# Fitting a nanobody to a DUF4031 protein

A surface that mixes oily side chains with charges of both signs poses an awkward chemical problem. A binder gains by covering the nonpolar parts, but pays for any polar group it strips of water without offering a partner. Our target, a DUF4031 domain-containing protein from Actinomycetota, spreads such a mixture across loops, strands and helices.

Target sequence: MTVYVDDARIPARVGRLSSTWSHLFADTQDELHQFASRLGLRRSWFQDPTKTGKPFKAKPGSRAAQNWHYDVTEGKRRQAVALGAVEVSSREAVAIIDARHRAAMESAPAQGESA

Starting nanobody: QLQLVESGGGLVQAGGSLRLSCTASGRSYYMGWFRQGPGKEREFVALIDVGDGDTYYADSVKGRFTISRDNAKNTLYLQMNSLKSEDTAVYYCAATRGYGSREAEFAYWGKGTRVTVSS

Predicted starting complex, target first:
Amino acid sequence: MTVYVDDARIPARVGRLSSTWSHLFADTQDELHQFASRLGLRRSWFQDPTKTGKPFKAKPGSRAAQNWHYDVTEGKRRQAVALGAVEVSSREAVAIIDARHRAAMESAPAQGESA
Amino acid sequence: QLQLVESGGGLVQAGGSLRLSCTASGRSYYMGWFRQGPGKEREFVALIDVGDGDTYYADSVKGRFTISRDNAKNTLYLQMNSLKSEDTAVYYCAATRGYGSREAEFAYWGKGTRVTVSS
Repeated sequence: MTVYVDDARIPARVGRLSSTWSHLFADTQDELHQFASRLGLRRSWFQDPTKTGKPFKAKPGSRAAQNWHYDVTEGKRRQAVALGAVEVSSREAVAIIDARHRAAMESAPAQGESA
Repeated sequence: QLQLVESGGGLVQAGGSLRLSCTASGRSYYMGWFRQGPGKEREFVALIDVGDGDTYYADSVKGRFTISRDNAKNTLYLQMNSLKSEDTAVYYCAATRGYGSREAEFAYWGKGTRVTVSS
């Protein structure tokens, strides 16, 4: 059971503020939420692509649906690493998401059943 | 730094077709098209997940527009059929910096290409 934080450090403007964000995610959503609570992140900051999407809401069963995470500032990122989050590159993060998507397809008989 | 260059805009009569292109200097996780009509807010048109090829469309263009991508050329396309005067806008190619799908993740934008649909 592992929690990950990437190195994206995405520059973003939210109207009046310029900041950088990296992504915090985990092997399971329950583990992610527990870890995020220890970091002092609010549950309402959780990004579930199937529920809260602009410009689009991810289709159930899609790869995009596996991109659930919290956004973390540089300060929270450092705290996450200190609490045991494993640092990953964006390429490594995508590989983890791809593997989750494959596993979900194999255990979901309504998707890809004919294969 | 990802650079995006659109082309293919122009003047077309209602009911006509037009194909937009966007050449990218690198890869992204999501690429898409947005547009801004006269006196309107910028709005989402279409996007593609570069990884699995899934496509998403605004309701106003669904069934008329097709987004696609040529991986070898790193080029994004928007095929626009059955054009209406309401499609008149500057069309922008956009791409995300990371793998998040929210609109705020679209960090790279082209300068836009103008499409005018005459009735």

All structures and binding effects here come from computation, not measurement. Each trial compares a variant with the incumbent, the best design so far. Residues are numbered sequentially along each chain, not by an antibody scheme. Mutations are always in the nanobody, whose binding loops are called CDR1, CDR2 and CDR3.

## Trial 1: Tyr56 to Thr

Tyr56, at the far end of CDR2, rests against the target's Phe56, Ala58 and Lys59. Versus the incumbent, the threonine variant is predicted to bind worse.

The variant has no reliable modelled position on the target, so its contacts are unknown. Threonine is probably too short to cover the loop as the ring does. Tyrosine stays.

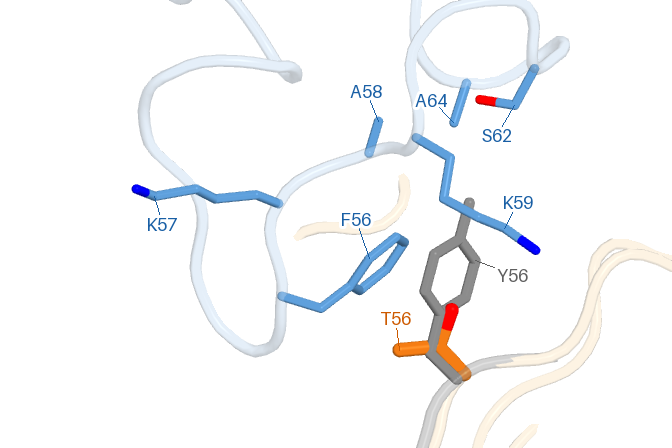
Tyr56 to Thr near target Phe56, Ala58 and Lys59, with the old side chain gray, the new one orange and target residues blue. The close-ups each come from a single predicted structure, whose polar contacts are dashed; only those that persist from model to model count as bonds in the text.

## Trial 2: Asp52 to Glu

Asp52 in CDR2 hydrogen-bonds to the backbone of target Arg63. The predicted effect of lengthening it to glutamate: probably a wash.

Glu52 lies against target Arg63 and His101 and hydrogen-bonds to the histidine. Meanwhile, the binder's Tyr30 and Tyr99 lose their hydrogen bonds to target Asn67. Gains and losses may cancel, and the incumbent stands.

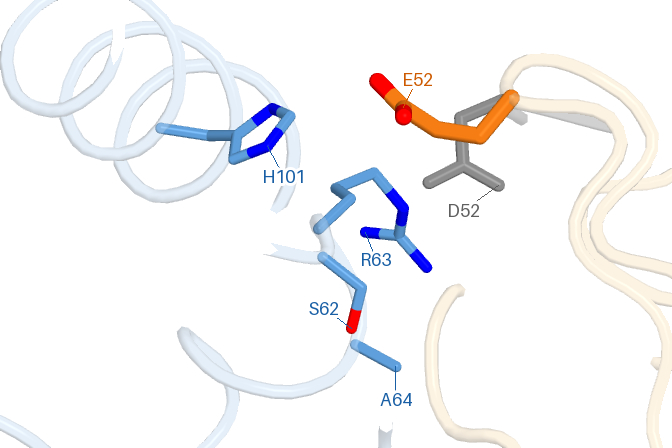
Asp52 to Glu beside target Arg63 and His101.

## Trial 3: Asp52 to Asn

Asparagine keeps the size of the aspartate that bonds to target Arg63, but drops its charge. The mutation probably makes no difference to binding, according to the prediction.

Asn52 only grazes that arginine, and the same bonds to target Asn67 disappear, while binder Tyr99 picks up contact with target Ser90. A charge at position 52 seems dispensable in this design, but with nothing gained, aspartate remains.

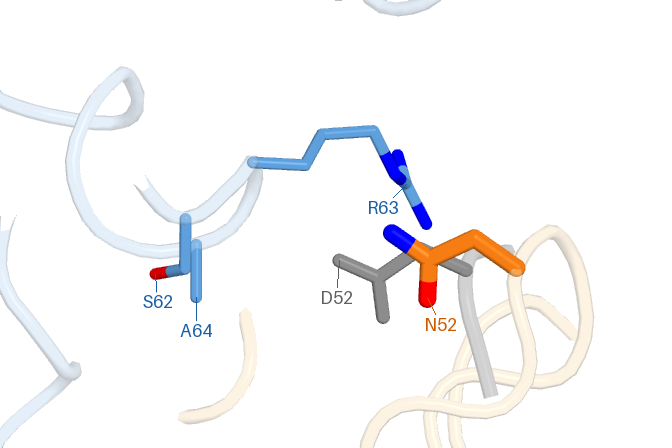
Asp52 to Asn beside target Ser62, Arg63 and Ala64.

## Trial 4: Arg97 to Ser

Arg97 in CDR3 leans on Ile10, part of a target strand. Between the incumbent and the serine variant, neither is predicted to be the better binder.

Ser97 gives up the isoleucine and just brushes target Ser90, which suggests that this packing alone is worth little. Arginine is kept.

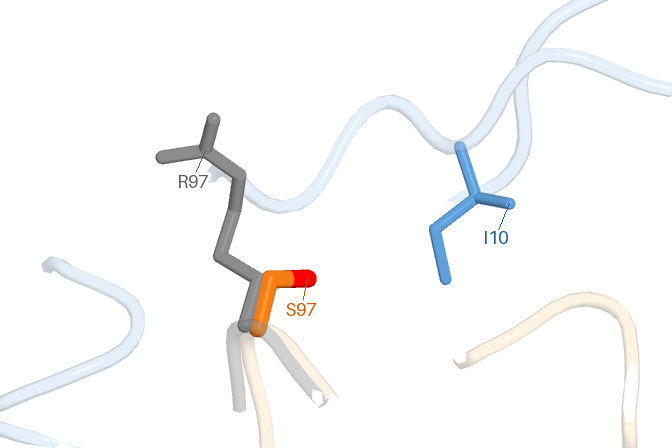
Arg97 to Ser near target Ile10, with the old binder laid onto the new pose.

## Trial 5: Tyr56 to Ile

Isoleucine puts a branched hydrocarbon in place of the ring lying on target Phe56, Ala58 and Lys59. The variant's predicted binding trails the incumbent's by a wide margin.

Again, no dependable arrangement of the complex emerges. With threonine and isoleucine both falling short, the position likely needs tyrosine's reach or flat face, and oiliness is not enough. Tyr56 stays.

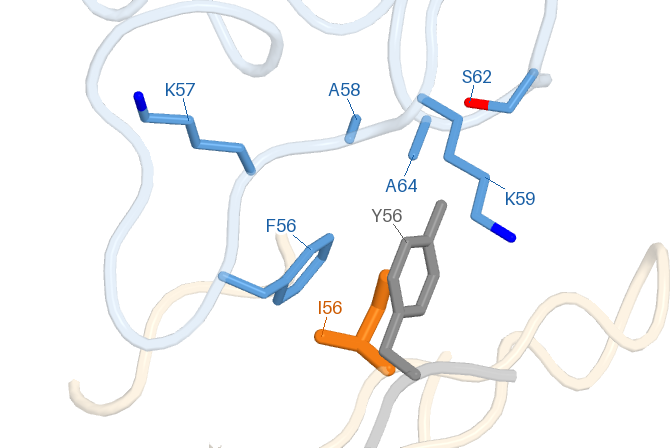
Tyr56 to Ile near target Phe56, Ala58 and Lys59.

## Trial 6: Asp49 to Gly

Asp49 in CDR2 forms a salt bridge with target Arg63, and glycine removes the side chain altogether. Versus the incumbent, this variant is predicted to bind better.

Gly49 makes no lasting target contact. Binder Asp52 loses its bond to the backbone of target Arg63, while binder Arg97 gains one to the backbone of target Arg9. Perhaps burying the aspartate costs more than its salt bridge repays, or glycine lets the loop settle differently. The variant becomes the incumbent.

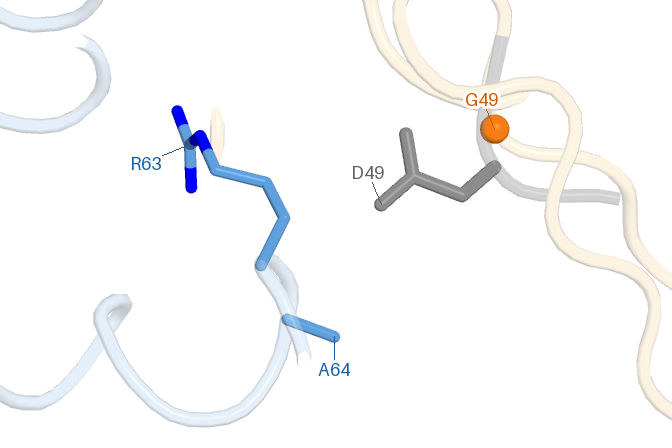
Asp49 to Gly beside target Arg63 and Ala64.

## Trial 7: Glu105 to Ser

Glu105 in CDR3 touches and hydrogen-bonds to target His23, but also sits near the like charge of target Asp71. The computed verdict on serine: a probable impairment.

Ser105 scarcely reaches target Ile10 and His23. The histidine contact apparently outweighs any repulsion between the acids, so glutamate is retained.

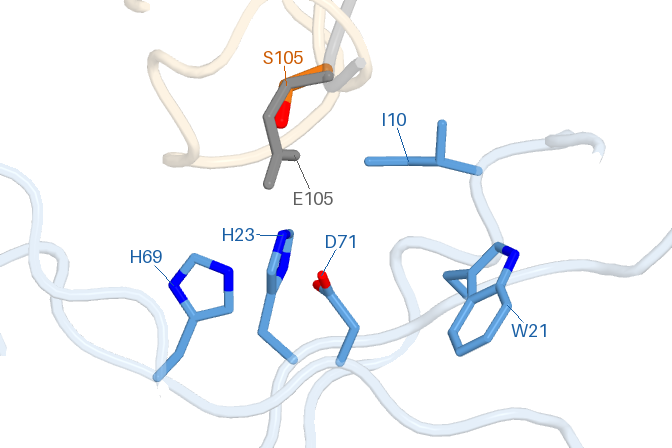
Glu105 to Ser among target Ile10, His23 and Asp71.

## Trial 8: Tyr30 to Phe

Tyr30 in CDR1 hydrogen-bonds to target Asn67, and phenylalanine is the same ring without the hydroxyl. In the model, the mutation probably impairs binding.

Phe30 settles against target Ala64. Contacts shift elsewhere too: CDR2 gains hydrogen bonds, while binder Arg97 loses its bond to target Arg9 and its contact with Ile10. The hydroxyl may help seat the whole binder, since its bond alone disappears without net cost in trials 2 and 3. Tyrosine stays.

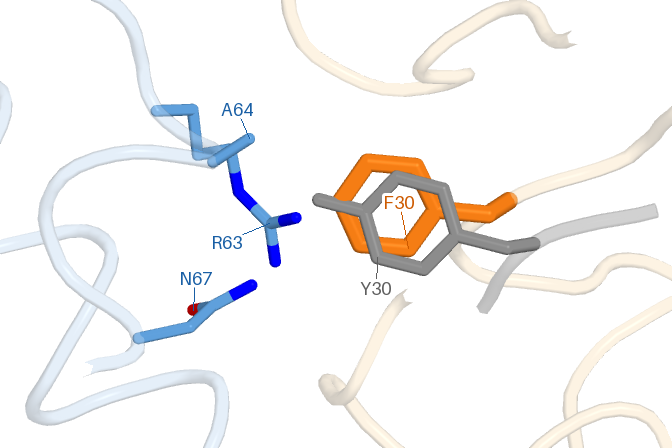
Tyr30 to Phe near target Ala64 and Asn67.

## Trial 9: Arg97 to Leu

Arg97 now hydrogen-bonds to the backbone of target Ala8 and Arg9, and lies along that arginine and Ile10. Of the incumbent and the leucine variant, the better predicted binder is the incumbent.

Leu97 only skims target Ala8 and Ile10, and its side chain cannot donate hydrogen bonds. That may explain the contrast with the harmless serine of trial 4, when the arginine has no such bonds to lose. Arg97 remains.

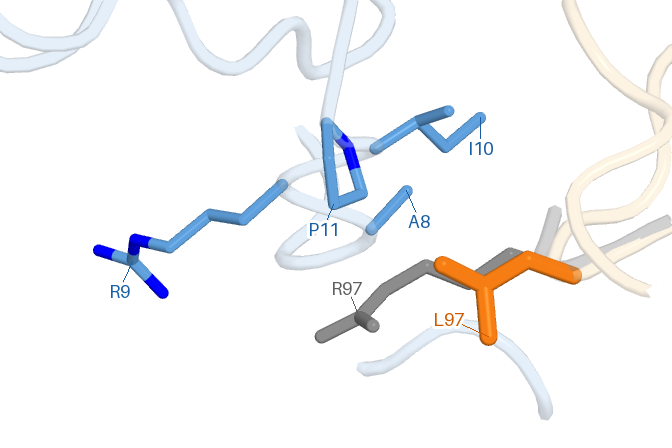
Arg97 to Leu beside target Ala8, Arg9 and Ile10.

## Trial 10: Leu47 to Trp

Leu47, at the foot of CDR2, presses against target Phe56. With the much larger tryptophan there, computed binding falls behind the incumbent's.

Trp47 still meets the phenylalanine, but binder Ser101 no longer does, and a new bond from binder Tyr29 to the backbone of target Ser90 fails to compensate. The big ring may crowd its neighbours. Leucine is kept.

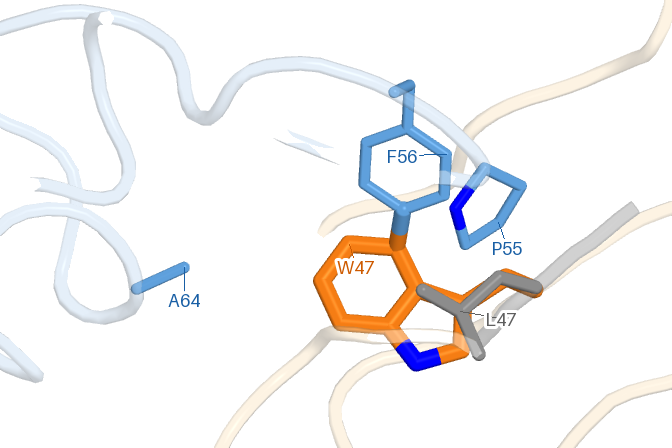
Leu47 to Trp near target Pro55, Phe56 and Ala64.

## Trial 11: Tyr29 to Arg

Tyr29 in CDR1 rests on Val94 in a target helix. Versus the incumbent, the arginine variant is expected to bind better.

Arg29 keeps that contact, forms a salt bridge with target Asp98, and both touches target Arg63 and makes a backbone hydrogen bond to it. Arg63 also gains a salt bridge with binder Asp52 and a bond from the backbone of binder Val50. This network plausibly outweighs both the closeness of the positive charges and binder Arg97's loss of its backbone bonds. Arg29 is carried forward.

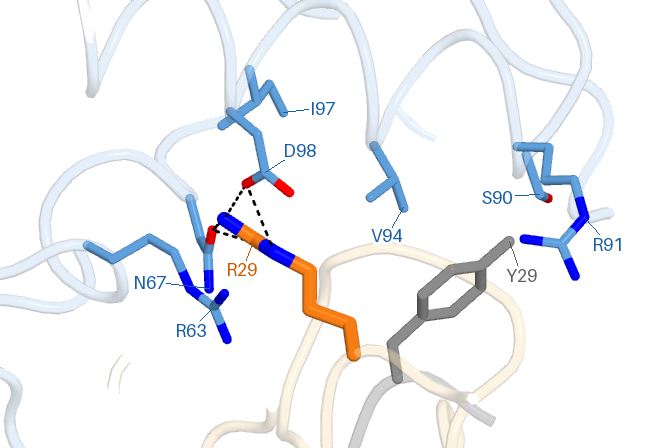
Tyr29 to Arg among target Arg63, Val94 and Asp98.

## Trial 12: Tyr99 to Glu

Tyr99 in CDR3 nestles among target His23, Phe25, Asn67, Ala93, Val94 and Ile97, its backbone bonded to the asparagine. The forecast for glutamate: a probable impairment, and a large one.

The variant cannot be placed on the target with confidence. A largely nonpolar pocket is likely a poor home for a carboxylate, which fills less space and is costly to pull out of water. Tyrosine stays.

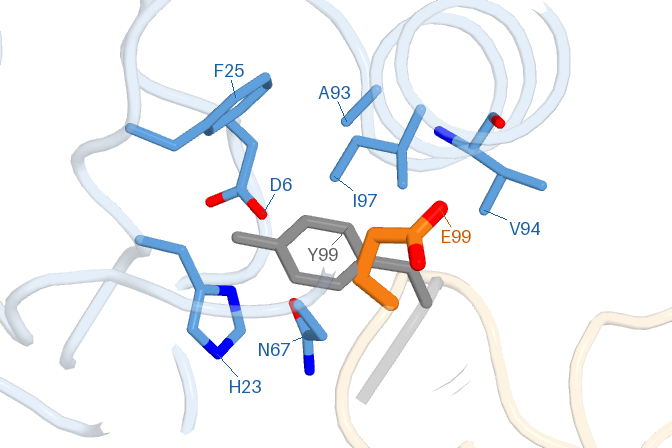
Tyr99 to Glu among target His23, Phe25, Ala93 and Ile97.

## Trial 13: Ser101 to Tyr

Ser101 in CDR3 touches target Phe56. Replacing it with tyrosine probably improves binding, as modelled.

Tyr101 spreads across target Pro49, Lys54, Pro55, Phe56 and Ala64, and hydrogen-bonds to the phenylalanine's backbone. It seems to fill space that serine leaves empty while satisfying a polar group in the loop. Although binder Arg29 loses its bond to target Asn67, this is the new incumbent.

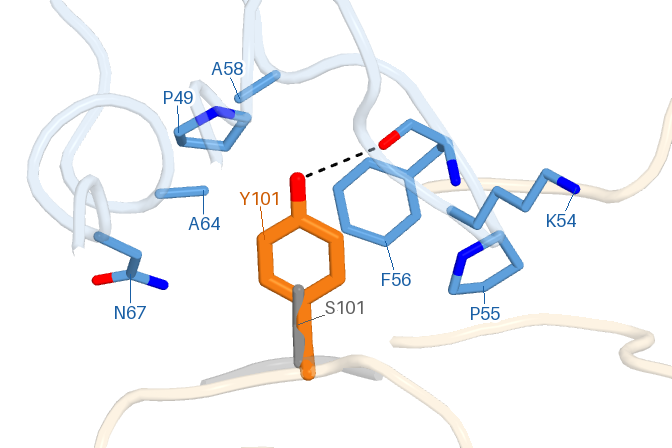
Ser101 to Tyr among target Pro49, Lys54, Pro55 and Phe56.

## Trial 14: Ala104 to Ile

Ala104 in CDR3 makes glancing contact with target Ile10 and Trp21. Of the incumbent and the isoleucine variant, neither comes out ahead in predicted binding.

Ile104 sits against target Ile10, but binder Glu105 loses its contact there, and binder Arg102 leaves target Trp21. The extra bulk may simply trade contacts. Alanine remains.

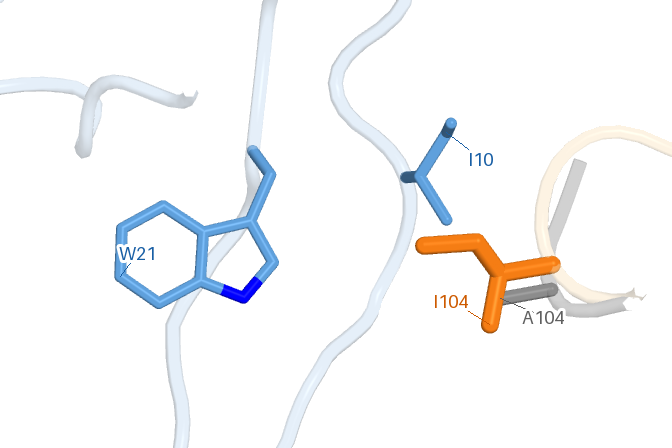
Ala104 to Ile beside target Ile10 and Trp21.

## Trial 15: Tyr30 to Thr

In the current incumbent, Tyr30 only brushes target Arg63, Ala64 and Asn67. Predicted binding by the threonine variant lags far behind the incumbent's.

Thr30 has no persistent target contact, and its neighbour Arg29 loses its backbone bond to target Arg63 as CDR2 contacts rearrange. The ring may brace the binding loops despite touching the target so lightly. It stays.

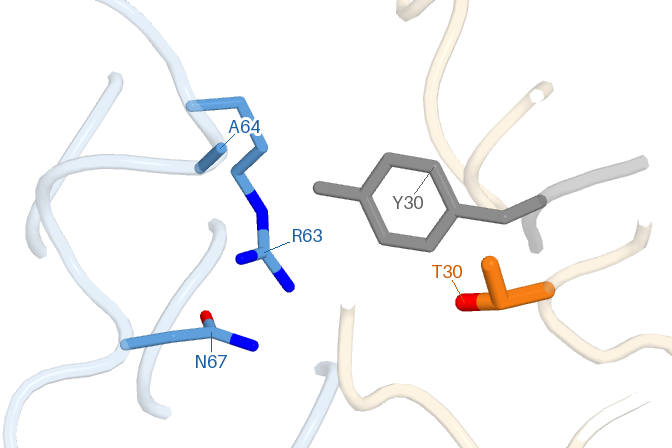
Tyr30 to Thr near target Arg63, Ala64 and Asn67.

## Trial 16: Arg102 to Tyr

Arg102 in CDR3 lies on target Trp21, hydrogen-bonds to target His69 and forms a salt bridge with target Asp71. Versus the incumbent, the tyrosine variant is computed to bind worse.

Tyr102 contacts target Gly53 and Lys54 instead. That loop packing seems a poor exchange for a well-matched charge, so arginine is retained.

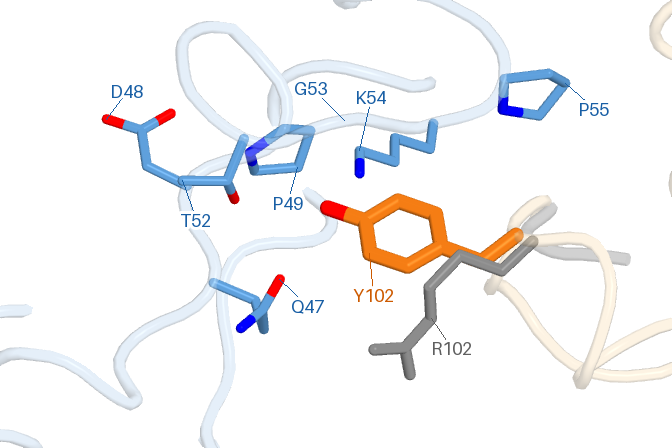
Arg102 to Tyr near target Gly53 and Lys54.

## Trial 17: Tyr30 to Leu

Leucine offers more nonpolar bulk than threonine in place of the ring that skims target Arg63, Ala64 and Asn67. Its modelled effect: probably a severe impairment.

Leu30 finds no stable hold on the target, and binder Arg29 and Val50 both lose their backbone bonds to target Arg63. The replacements tried here suggest that ring and hydroxyl both help organise this region. The incumbent stands.

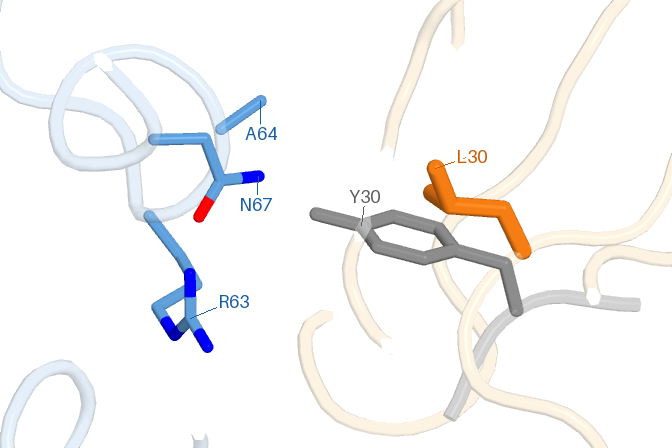
Tyr30 to Leu near target Arg63, Ala64 and Asn67.

## Trial 18: Arg29 to Tyr

Arg29 pairs with target Asp98 and contacts target Arg63 and Val94. Restoring the starting tyrosine, now with Tyr101 present, is predicted to impair binding greatly.

Tyr29 keeps only the valine contact, and target Arg63 loses its links to binder Val50 and Asp52. This mirrors trial 11 and supports the idea that Arg29 holds a wider polar network together. Arginine stays.

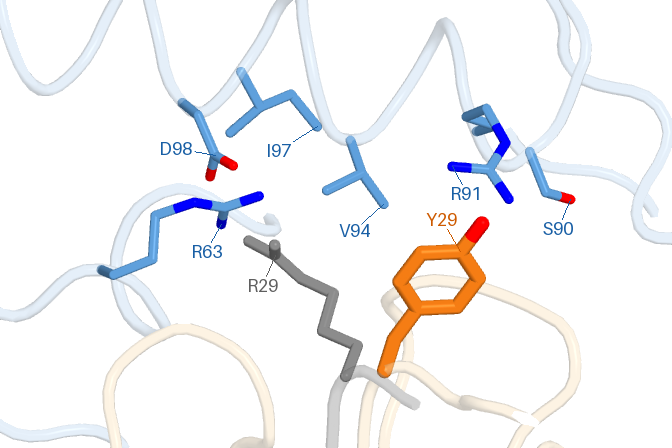
Arg29 to Tyr among target Arg63, Val94 and Asp98.

## Trial 19: Asp54 to Thr

Asp54 in CDR2 just reaches target Ser62. Of the incumbent and the threonine variant, the incumbent is expected to be the better binder.

Thr54 makes no consistent target contact, and binder Arg27 is no longer close to target Arg91. Those changes do not explain the loss. Aspartate is kept.

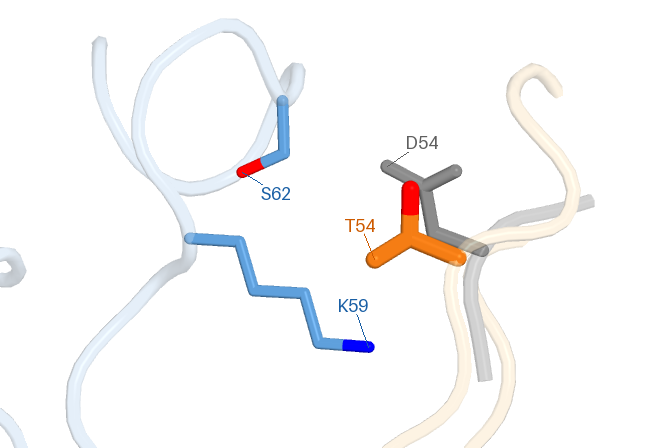
Asp54 to Thr near target Lys59 and Ser62.

## The best design

The top-ranked variant combines Asp49 to Gly, Tyr29 to Arg and Ser101 to Tyr. It is predicted to bind far better than the starting nanobody, with a confidently modelled interface.

Final sequence: QLQLVESGGGLVQAGGSLRLSCTASGRSRYMGWFRQGPGKEREFVALIGVGDGDTYYADSVKGRFTISRDNAKNTLYLQMNSLKSEDTAVYYCAATRGYGYREAEFAYWGKGTRVTVSS

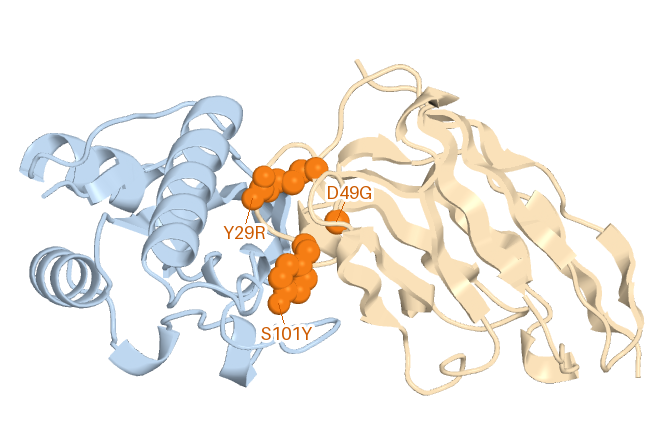
The whole final complex, with the target pale blue, the binder pale orange and the side chains that differ from the start as orange spheres.

## What this target wants

The predictions favor tyrosines on the target's nonpolar patches. Binder Tyr99 occupies the pocket by target Phe25 and Ile97, while binder Tyr101 and Tyr56 join Phe44 and Leu47 in surrounding target Phe56. Tyrosine is also preferred at binder position 30, apparently as a brace.

Around those rings, they favor long, charged side chains with specific partners: binder Arg29 with target Asp98, binder Arg102 with target Asp71, and binder Glu105 with target His23. In CDR2, glycine is preferred to aspartate at 49, and aspartate to threonine at 54. Binder positions 52 and 104 tolerate the changes tried, while tolerance at 97 seems to depend on the surrounding design.

The predictions argue against putting an acid in the Tyr99 pocket, replacing the binder's rings at 30 or 56 with smaller branched side chains, or enlarging Leu47 to tryptophan. They also caution against judging a residue by its contacts alone, since a salt bridge can be expendable and a lightly touching ring very hard to replace.